# A nanobody against a Spirochaetales UspA domain protein

The nanobody covers a largely helical face of its target, a UspA domain protein from Spirochaetales. The surface takes in a loop near the N-terminus, the start of the following helix, and a second helix bearing both basic and hydrophobic side chains. All structures and binding effects here are computed, not measured.

Target sequence: MCPFSHILLLLDCSLVDHAIIPKIIDMSRCGNGRVTLAHVVHSHTIDQDRALKAKADRFLDPVLKQFRDAGINAEKLLLSGEPEKELVKEIGEGDYDLVAMATHGHKTFSDILFGSVSDYLKHETDVPLLMVRGK

Starting nanobody: EVQLQESGGGLVQAGGSLRLSCAASGRTDNNLFLGWFRQAPGKEREFVAEILTLFGTKYYADSVKGRFTISRDNAKNTVYLQMNSLKPEDTAVYYCAASENASNDYDYWGQGTQVTVSS

Backbone model:
């Protein structure tokens, strides 16, 4: 039996993600859990939004295949908007029992986003947060 | 910073082949997307091909699918574009590009190499 039923895996869609992807795969090998691979694009125009979503899909599709090849029920979720607002909304509206993300370990946007997500989880839910430091 | 230098452009007859190279130097460890773009005179720059370094997956514009092949030599920090069955409409300046993530447009660009395909 999986330790978690539905994991929200927040992906930066950068090399830092390789620090966390195999760990979530290992956690989920039990076969009866779900993983949602999430990324938020932040764009200023409709054309930029489409281009960034297409680029993110090119990253997410191989990751999704990796999870599915391991027998894991996984789906991707590509959101548009302010990353912290969109992710907080998704965490609150979904049925997730773990939120997972990697950080760069220095002052980057993903490290700022981690602060916002952890504040939300601390004040509003019992959902645990798994953080893995990337390089 | 990442610096990109293209080479291998030139003049070739229609139906011919050409191989472009892009040497990357500087802080290349973080490059996730490596790609080729082209720009014909009076036209917007257009996507040609890309390779994701983490997964090795390759993507091509429909106009070049089956004729062009992108590849990478990790040891030399070099990306290649093999162009076969060239057509006059492939005439353009070809640019190598690199990006560290999917969240932004390509951040680093070479100066370009001219490819001219004569009929």
């Amino acid at each position: 039996m999986c330790p978690f039923s539905h994991i929200l895996l927040l992906l930066d869609c950068s090399l830092v993600d390789h620090a966390i992807i195999p760990k979530i795969i290992d956690m989920s090998r039990c076969g009866n859990g779900r993983v949602t691979l999430a990324h938020v694009v932040h764009s200023h125009t409709i054309d930029q939004d489409r281009a960034l979503k297409a680029k993110a899909d090119r990253f997410l599709d191989p990751v999704l295949k990796q999870f599915r090849d391991a027998g894991i029920n996984a789906e991707k979720l590509l959101l548009s908007g302010e990353p912290e607002k969109e992710l907080v909304k998704e965490i609150g509206e979904g049925d997730y029992d773990l939120v997972a993300m990697a950080t760069h370990g220095h002052k980057t946007f993903s490290d700022i986003l981690f602060g916002s997500v952890s504040d939300y989880l601390k004040h509003e839910t019992d959902v645990p947060l798994l953080m893995v430091r990337g390089k | 910073e990442v610096q990109l230098q293209e080479s291998g452009g030139g003049l070739v007859q229609a139906g011919g082949s050409l191989r472009l190279s892009c040497a990357a130097s500087g802080r290349t460890d973080n490059n996730l997307f490596l790609g080729w773009f082209r720009q014909a005179p009076g036209k917007e720059r257009e996507f040609v091909a890309e390779i994701l370094t983490l997964f090795g997956t390759k993507y091509y514009a429909d106009s070049v699918k089956g004729r062009f092949t992108i590849s990478r030599d990790n040891a030399k920090n070099t990306v290649y574009l093999q162009m076969n069955s060239l057509k006059p409409e492939d005439t353009a300046v070809y640019y190598c590009a690199a990006s560290e993530n999917a969240s932004n447009d390509y951040d680093y660009w070479g100066q370009g190499t001219q490819v001219t395909v004569s009929s």

Numbering runs sequentially along each chain, without an antibody scheme. Replacements are always in the nanobody, and each mutant is compared with the baseline, the best design so far.

## F33W and Y59L

F33 in CDR1 lies against the target's K55, while Y59 in CDR2 rests on target R58 and hydrogen-bonds to its backbone. The mutant underperforms badly in silico and has no reliable pose. Leucine cannot make that hydrogen bond and tryptophan needs more room, so either could be responsible.

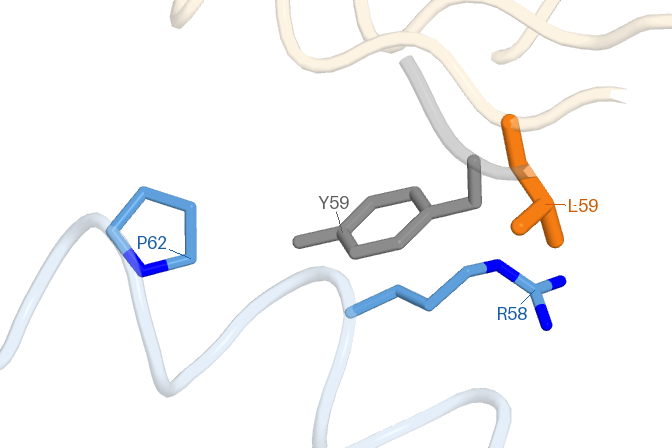
Y59L near target R58 and P62, with the old side chain gray, the new one orange and target residues blue. Only one of the repeated predictions is pictured each time, with dashes for its possible hydrogen bonds; some don't hold up in repeat predictions, and the text doesn't count them.

## L52F

The nanobody's L52, in CDR2, only grazes target R58 and F59. With phenylalanine here, the design falls far below the baseline in silico and cannot be placed with confidence. Light contact evidently need not mean room for an aromatic ring.

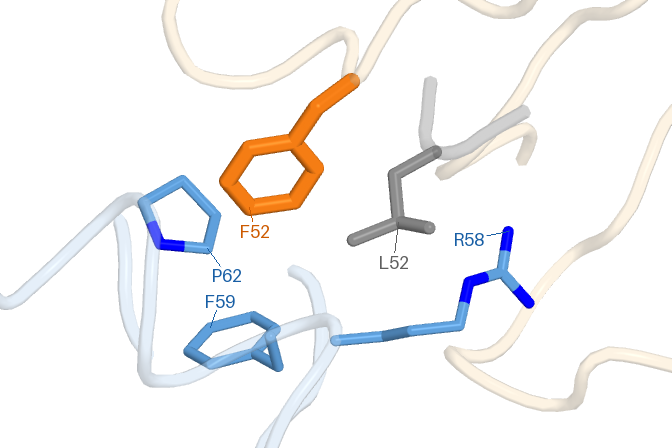
L52F with target R58, F59 and P62.

## L32Y

L32 in CDR1 sits against target S14, L15 and F59. Tyrosine underperforms in silico, leaving the binding mode uncertain. Its longer, rigid side chain probably crowds this patch.

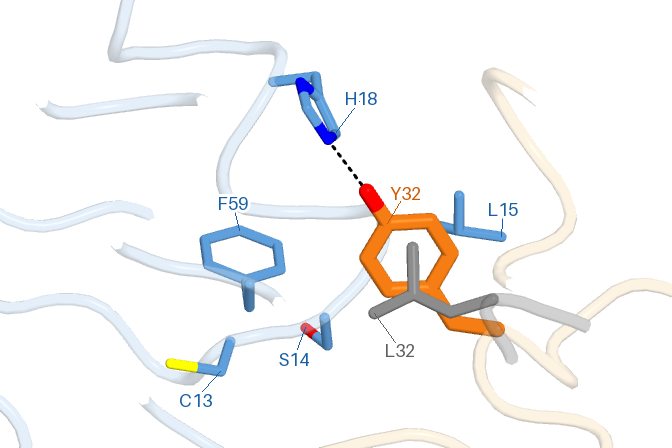
L32Y with target C13, S14, L15, H18 and F59.

## T53I, A102Y and D105R

T53 in CDR2 brushes target L15, and D105 in CDR3 skims target Q48, L52 and K55. A102 is more tightly held, touching target C13, K55 and A56 and making a backbone-to-backbone hydrogen bond with C13. In silico, the triple mutant underperforms by a wide margin, with no dependable pose. Tyrosine may not fit the alanine's niche, though arginine near target K55 could also be unfavorable.

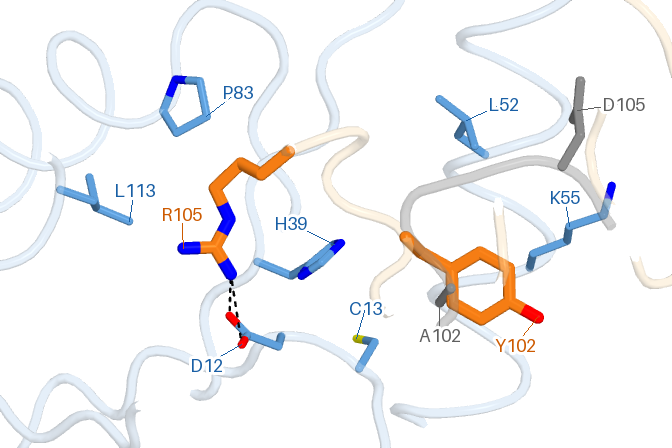
A102Y and D105R among target residues including C13, H39, L52 and K55.

## N101G and Y106F

In CDR3, N101 touches target S14 and hydrogen-bonds through its backbone to target K55, which Y106 just reaches. The pair underperforms heavily in silico, and no convincing complex emerges. Glycine may loosen the loop, but the lost tyrosine hydroxyl could matter too.

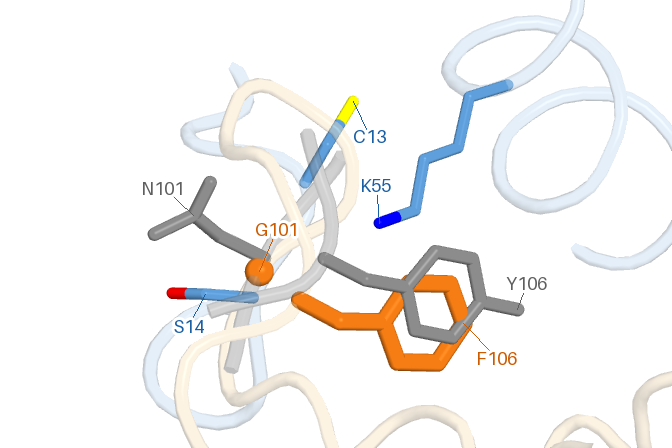
N101G and Y106F with target C13, S14 and K55.

## F55Q, T57W and A102L

In CDR2, F55 covers target F59, P62 and V63, and T57 meets target P62. A102 occupies its niche beside target C13. This mutant also underperforms greatly in silico, without a trustworthy pose. Crowding at 102 is again plausible, but cannot be separated from the CDR2 changes.

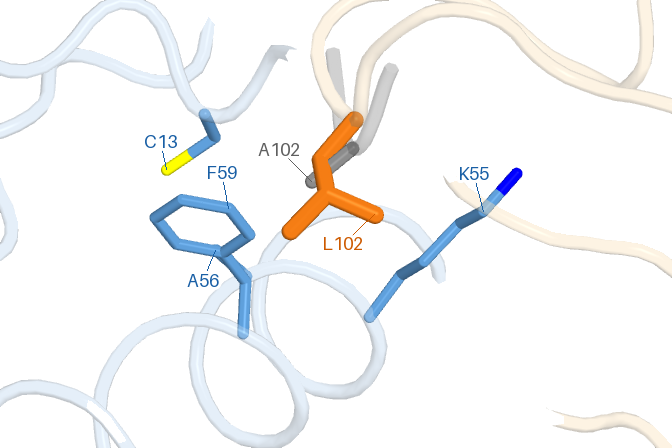
A102L with target C13, K55, A56 and F59.

## L54W, A102Q and S103L

L54 in CDR2 contacts target L15 and F59. In CDR3, A102 adjoins target C13 and S103 hydrogen-bonds to target H39. The result is severe underperformance in silico and an unresolved binding mode. All three side chains grow and the serine hydroxyl disappears, so there is no single suspect.

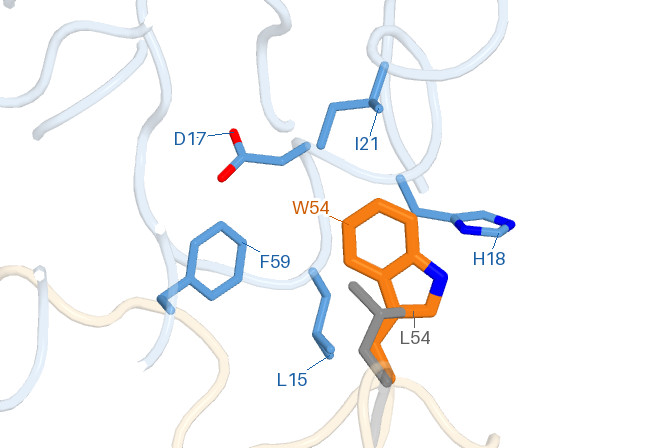
L54W with target L15, D17, H18, I21 and F59.

## L52W and N101D

The nanobody's L52 lightly touches target R58 and F59, while N101 contacts target S14 and K55. In silico the mutant underperforms sharply, and its placement is unreliable. Tryptophan may repeat phenylalanine's difficulty at 52, and aspartate puts a negative charge in the neighborhood of target D12.

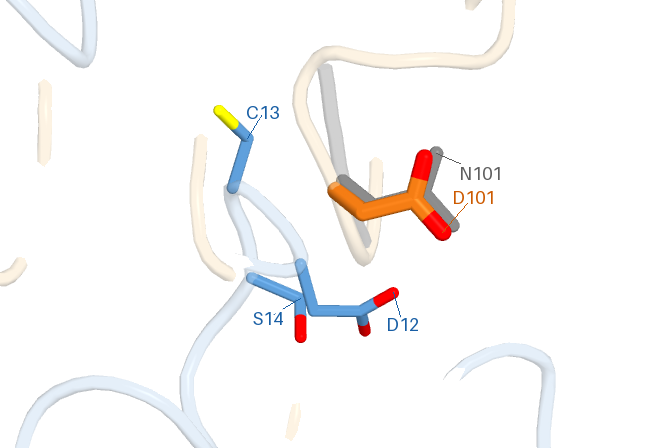
N101D with target D12, C13 and S14.

## L32A

This replacement shortens the CDR1 leucine that meets target S14, L15 and F59. It outperforms the baseline by a large margin in silico and is carried forward. Alanine keeps the S14 and L15 contacts, and the nanobody's F33 now reaches target F59, although T57 leaves target P62. Taken with L32Y, this suggests that a small residue lets CDR1 settle more comfortably against the target.

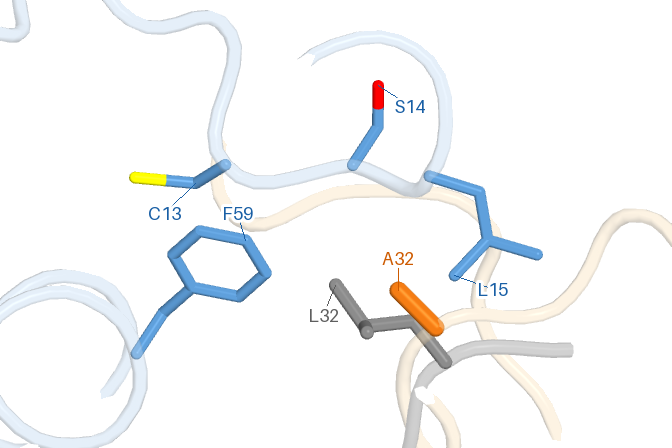
L32A with target C13, S14, L15 and F59.

## N30R, L52M and D105F

All three old residues make marginal contacts: N30 in CDR1 with target L15, L52 with target R58, F59 and P62, and D105 with target Q48, L52 and K55. The combination underperforms the new baseline in silico. Methionine packs more closely on target R58 and F59, and the nanobody's L54 gains contact with that phenylalanine, while R30 and F105 stay peripheral. However, the nanobody's Y59 loses its hydrogen bond to the target R58 backbone, which may outweigh the added packing.

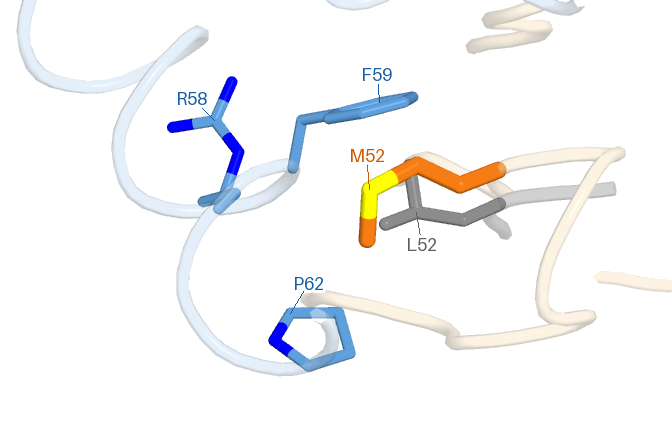
L52M with target R58, F59 and P62.

## S103K

In the current baseline, S103 only skirts target D12, H39, V40 and L52. Lysine performs about equally in silico and is not kept. It does lie against target D12 and form a salt bridge, but the cost of desolvating and ordering a lysine may cancel the benefit.

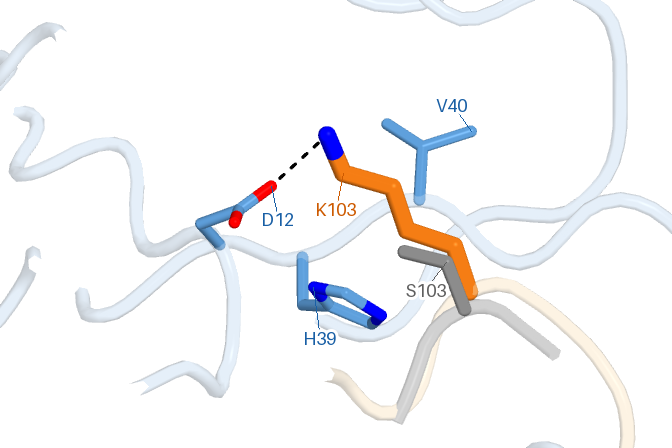
S103K with target D12, H39 and V40.

## E50Y

E50 in CDR2 forms a salt bridge with target R58. Replacing it makes the design underperform markedly in silico. Tyrosine still packs against the arginine and hydrogen-bonds to it, so the large loss suggests that the negative charge is what counts.

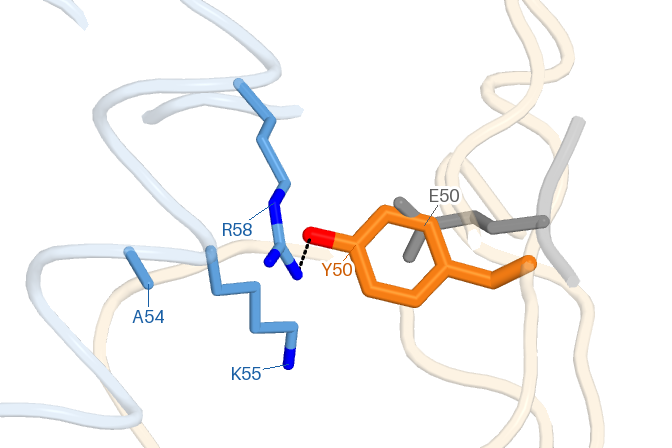
E50Y with target A54, K55 and R58.

## N31L, F55P and N101S

N31 in CDR1 grazes target L15, F55 covers target F59, P62 and V63, and N101 contacts target S14 and K55. Together the replacements outperform in silico, and all three enter the baseline. L31 stays marginal, and S101 preserves both the S14 contact and the backbone hydrogen bond to target K55. P55 touches only target P62, which T57 also regains. Proline may steady CDR2, or smaller side chains may seat better, but no replacement can be credited individually.

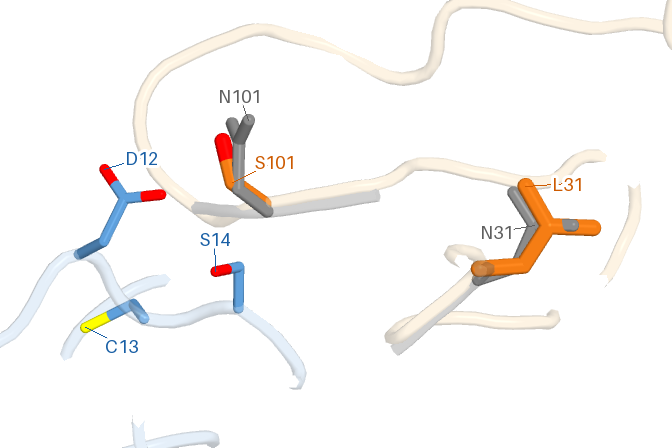
N101S and N31L with target D12, C13 and S14.

## T53V

T53 now rests against target L15. Valine is roughly level with it in silico, so threonine stays. The contact persists with the similarly shaped side chain, suggesting that the hydroxyl contributes little.

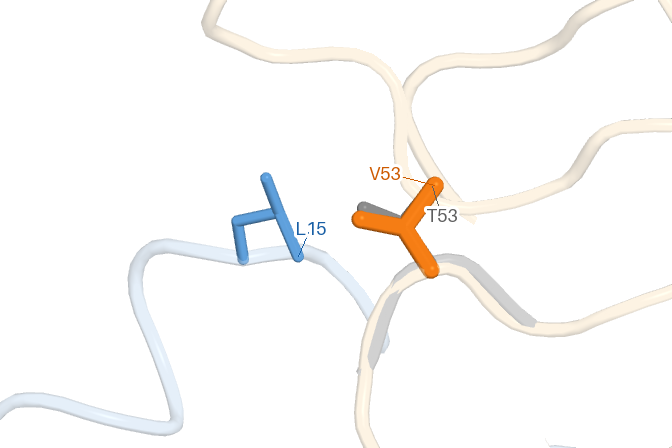
T53V with target L15.

## S103K and D105E

S103 lies at the fringe of target D12, H39 and L52, and D105 at the fringe of target Q48, L52 and K55. This pair outperforms in silico and becomes the baseline. K103 forms the salt bridge with target D12 and now also touches target F109, while E105 keeps the same light contacts. Since lysine alone made little difference earlier, the gain may depend on the glutamate or on the replacements adopted in between.

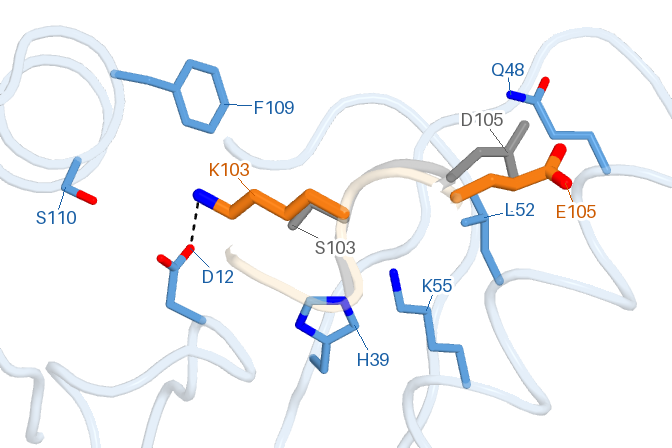
S103K and D105E among target residues including D12, L52, K55 and F109.

## T57F and A102Y

T57 touches target P62, and A102 remains tucked against target C13, K55 and A56. The mutant substantially underperforms in silico, with no credible pose. Every enlargement at 102 accompanies a large loss, which suggests crowding, although none is tested alone and the ring at 57 may contribute.

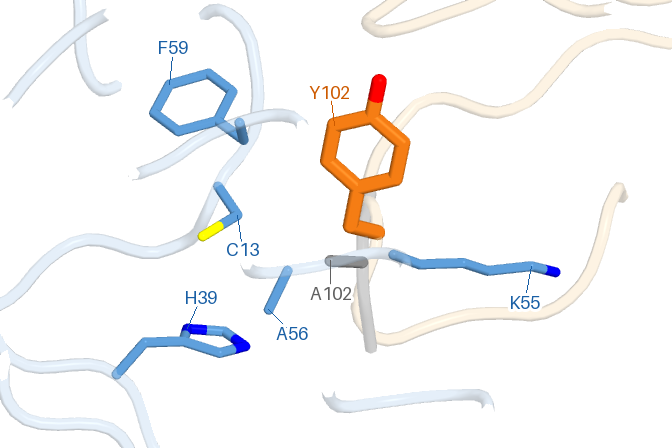
A102Y with target C13, H39, K55, A56 and F59.

## The final design

The best design carries N31L, L32A, F55P, N101S, S103K and D105E. It far outperforms the starting nanobody in silico, and its interface is predicted with confidence.

Final nanobody: EVQLQESGGGLVQAGGSLRLSCAASGRTDNLAFLGWFRQAPGKEREFVAEILTLPGTKYYADSVKGRFTISRDNAKNTVYLQMNSLKPEDTAVYYCAASESAKNEYDYWGQGTQVTVSS

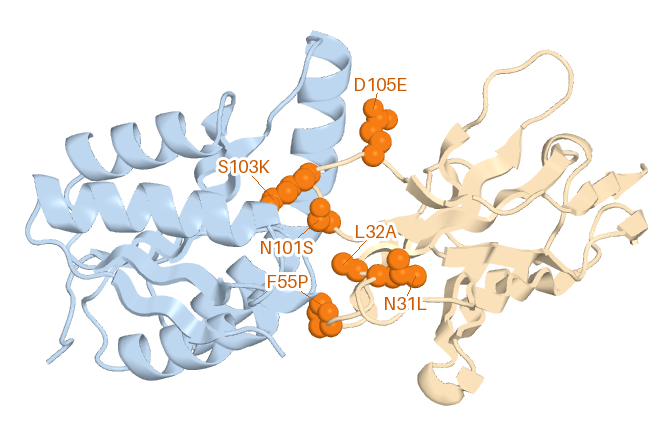
The final complex, with the target pale blue, the nanobody pale orange and the side chains that differ from the start as orange spheres.

## What the target wants

The predictions favor a close fit with compact side chains, most clearly alanine at nanobody position 32 against target S14 and L15. They also favor an acid at 50 to pair with target R58, whose backbone accepts a hydrogen bond from the nanobody's Y59.

Target K55 is a hub in the model, hydrogen-bonding to the nanobody's S99 and the backbones of S101 and N104, with F33 packed alongside. Position 102 appears to need a small residue where its backbone meets target C13. Lysine at 103 complements target D12, but improves predicted binding only in combination. In CDR2, threonine or valine at 53 and leucine at 54 cover target L15, while P55 and T57 meet target P62.

The predictions argue against aromatic rings at nanobody positions 32, 50 and 52 and, less conclusively, extra bulk at 57 or 102. One possible liability remains untested: the nanobody's R27 lies close to the like-charged K107 of the target.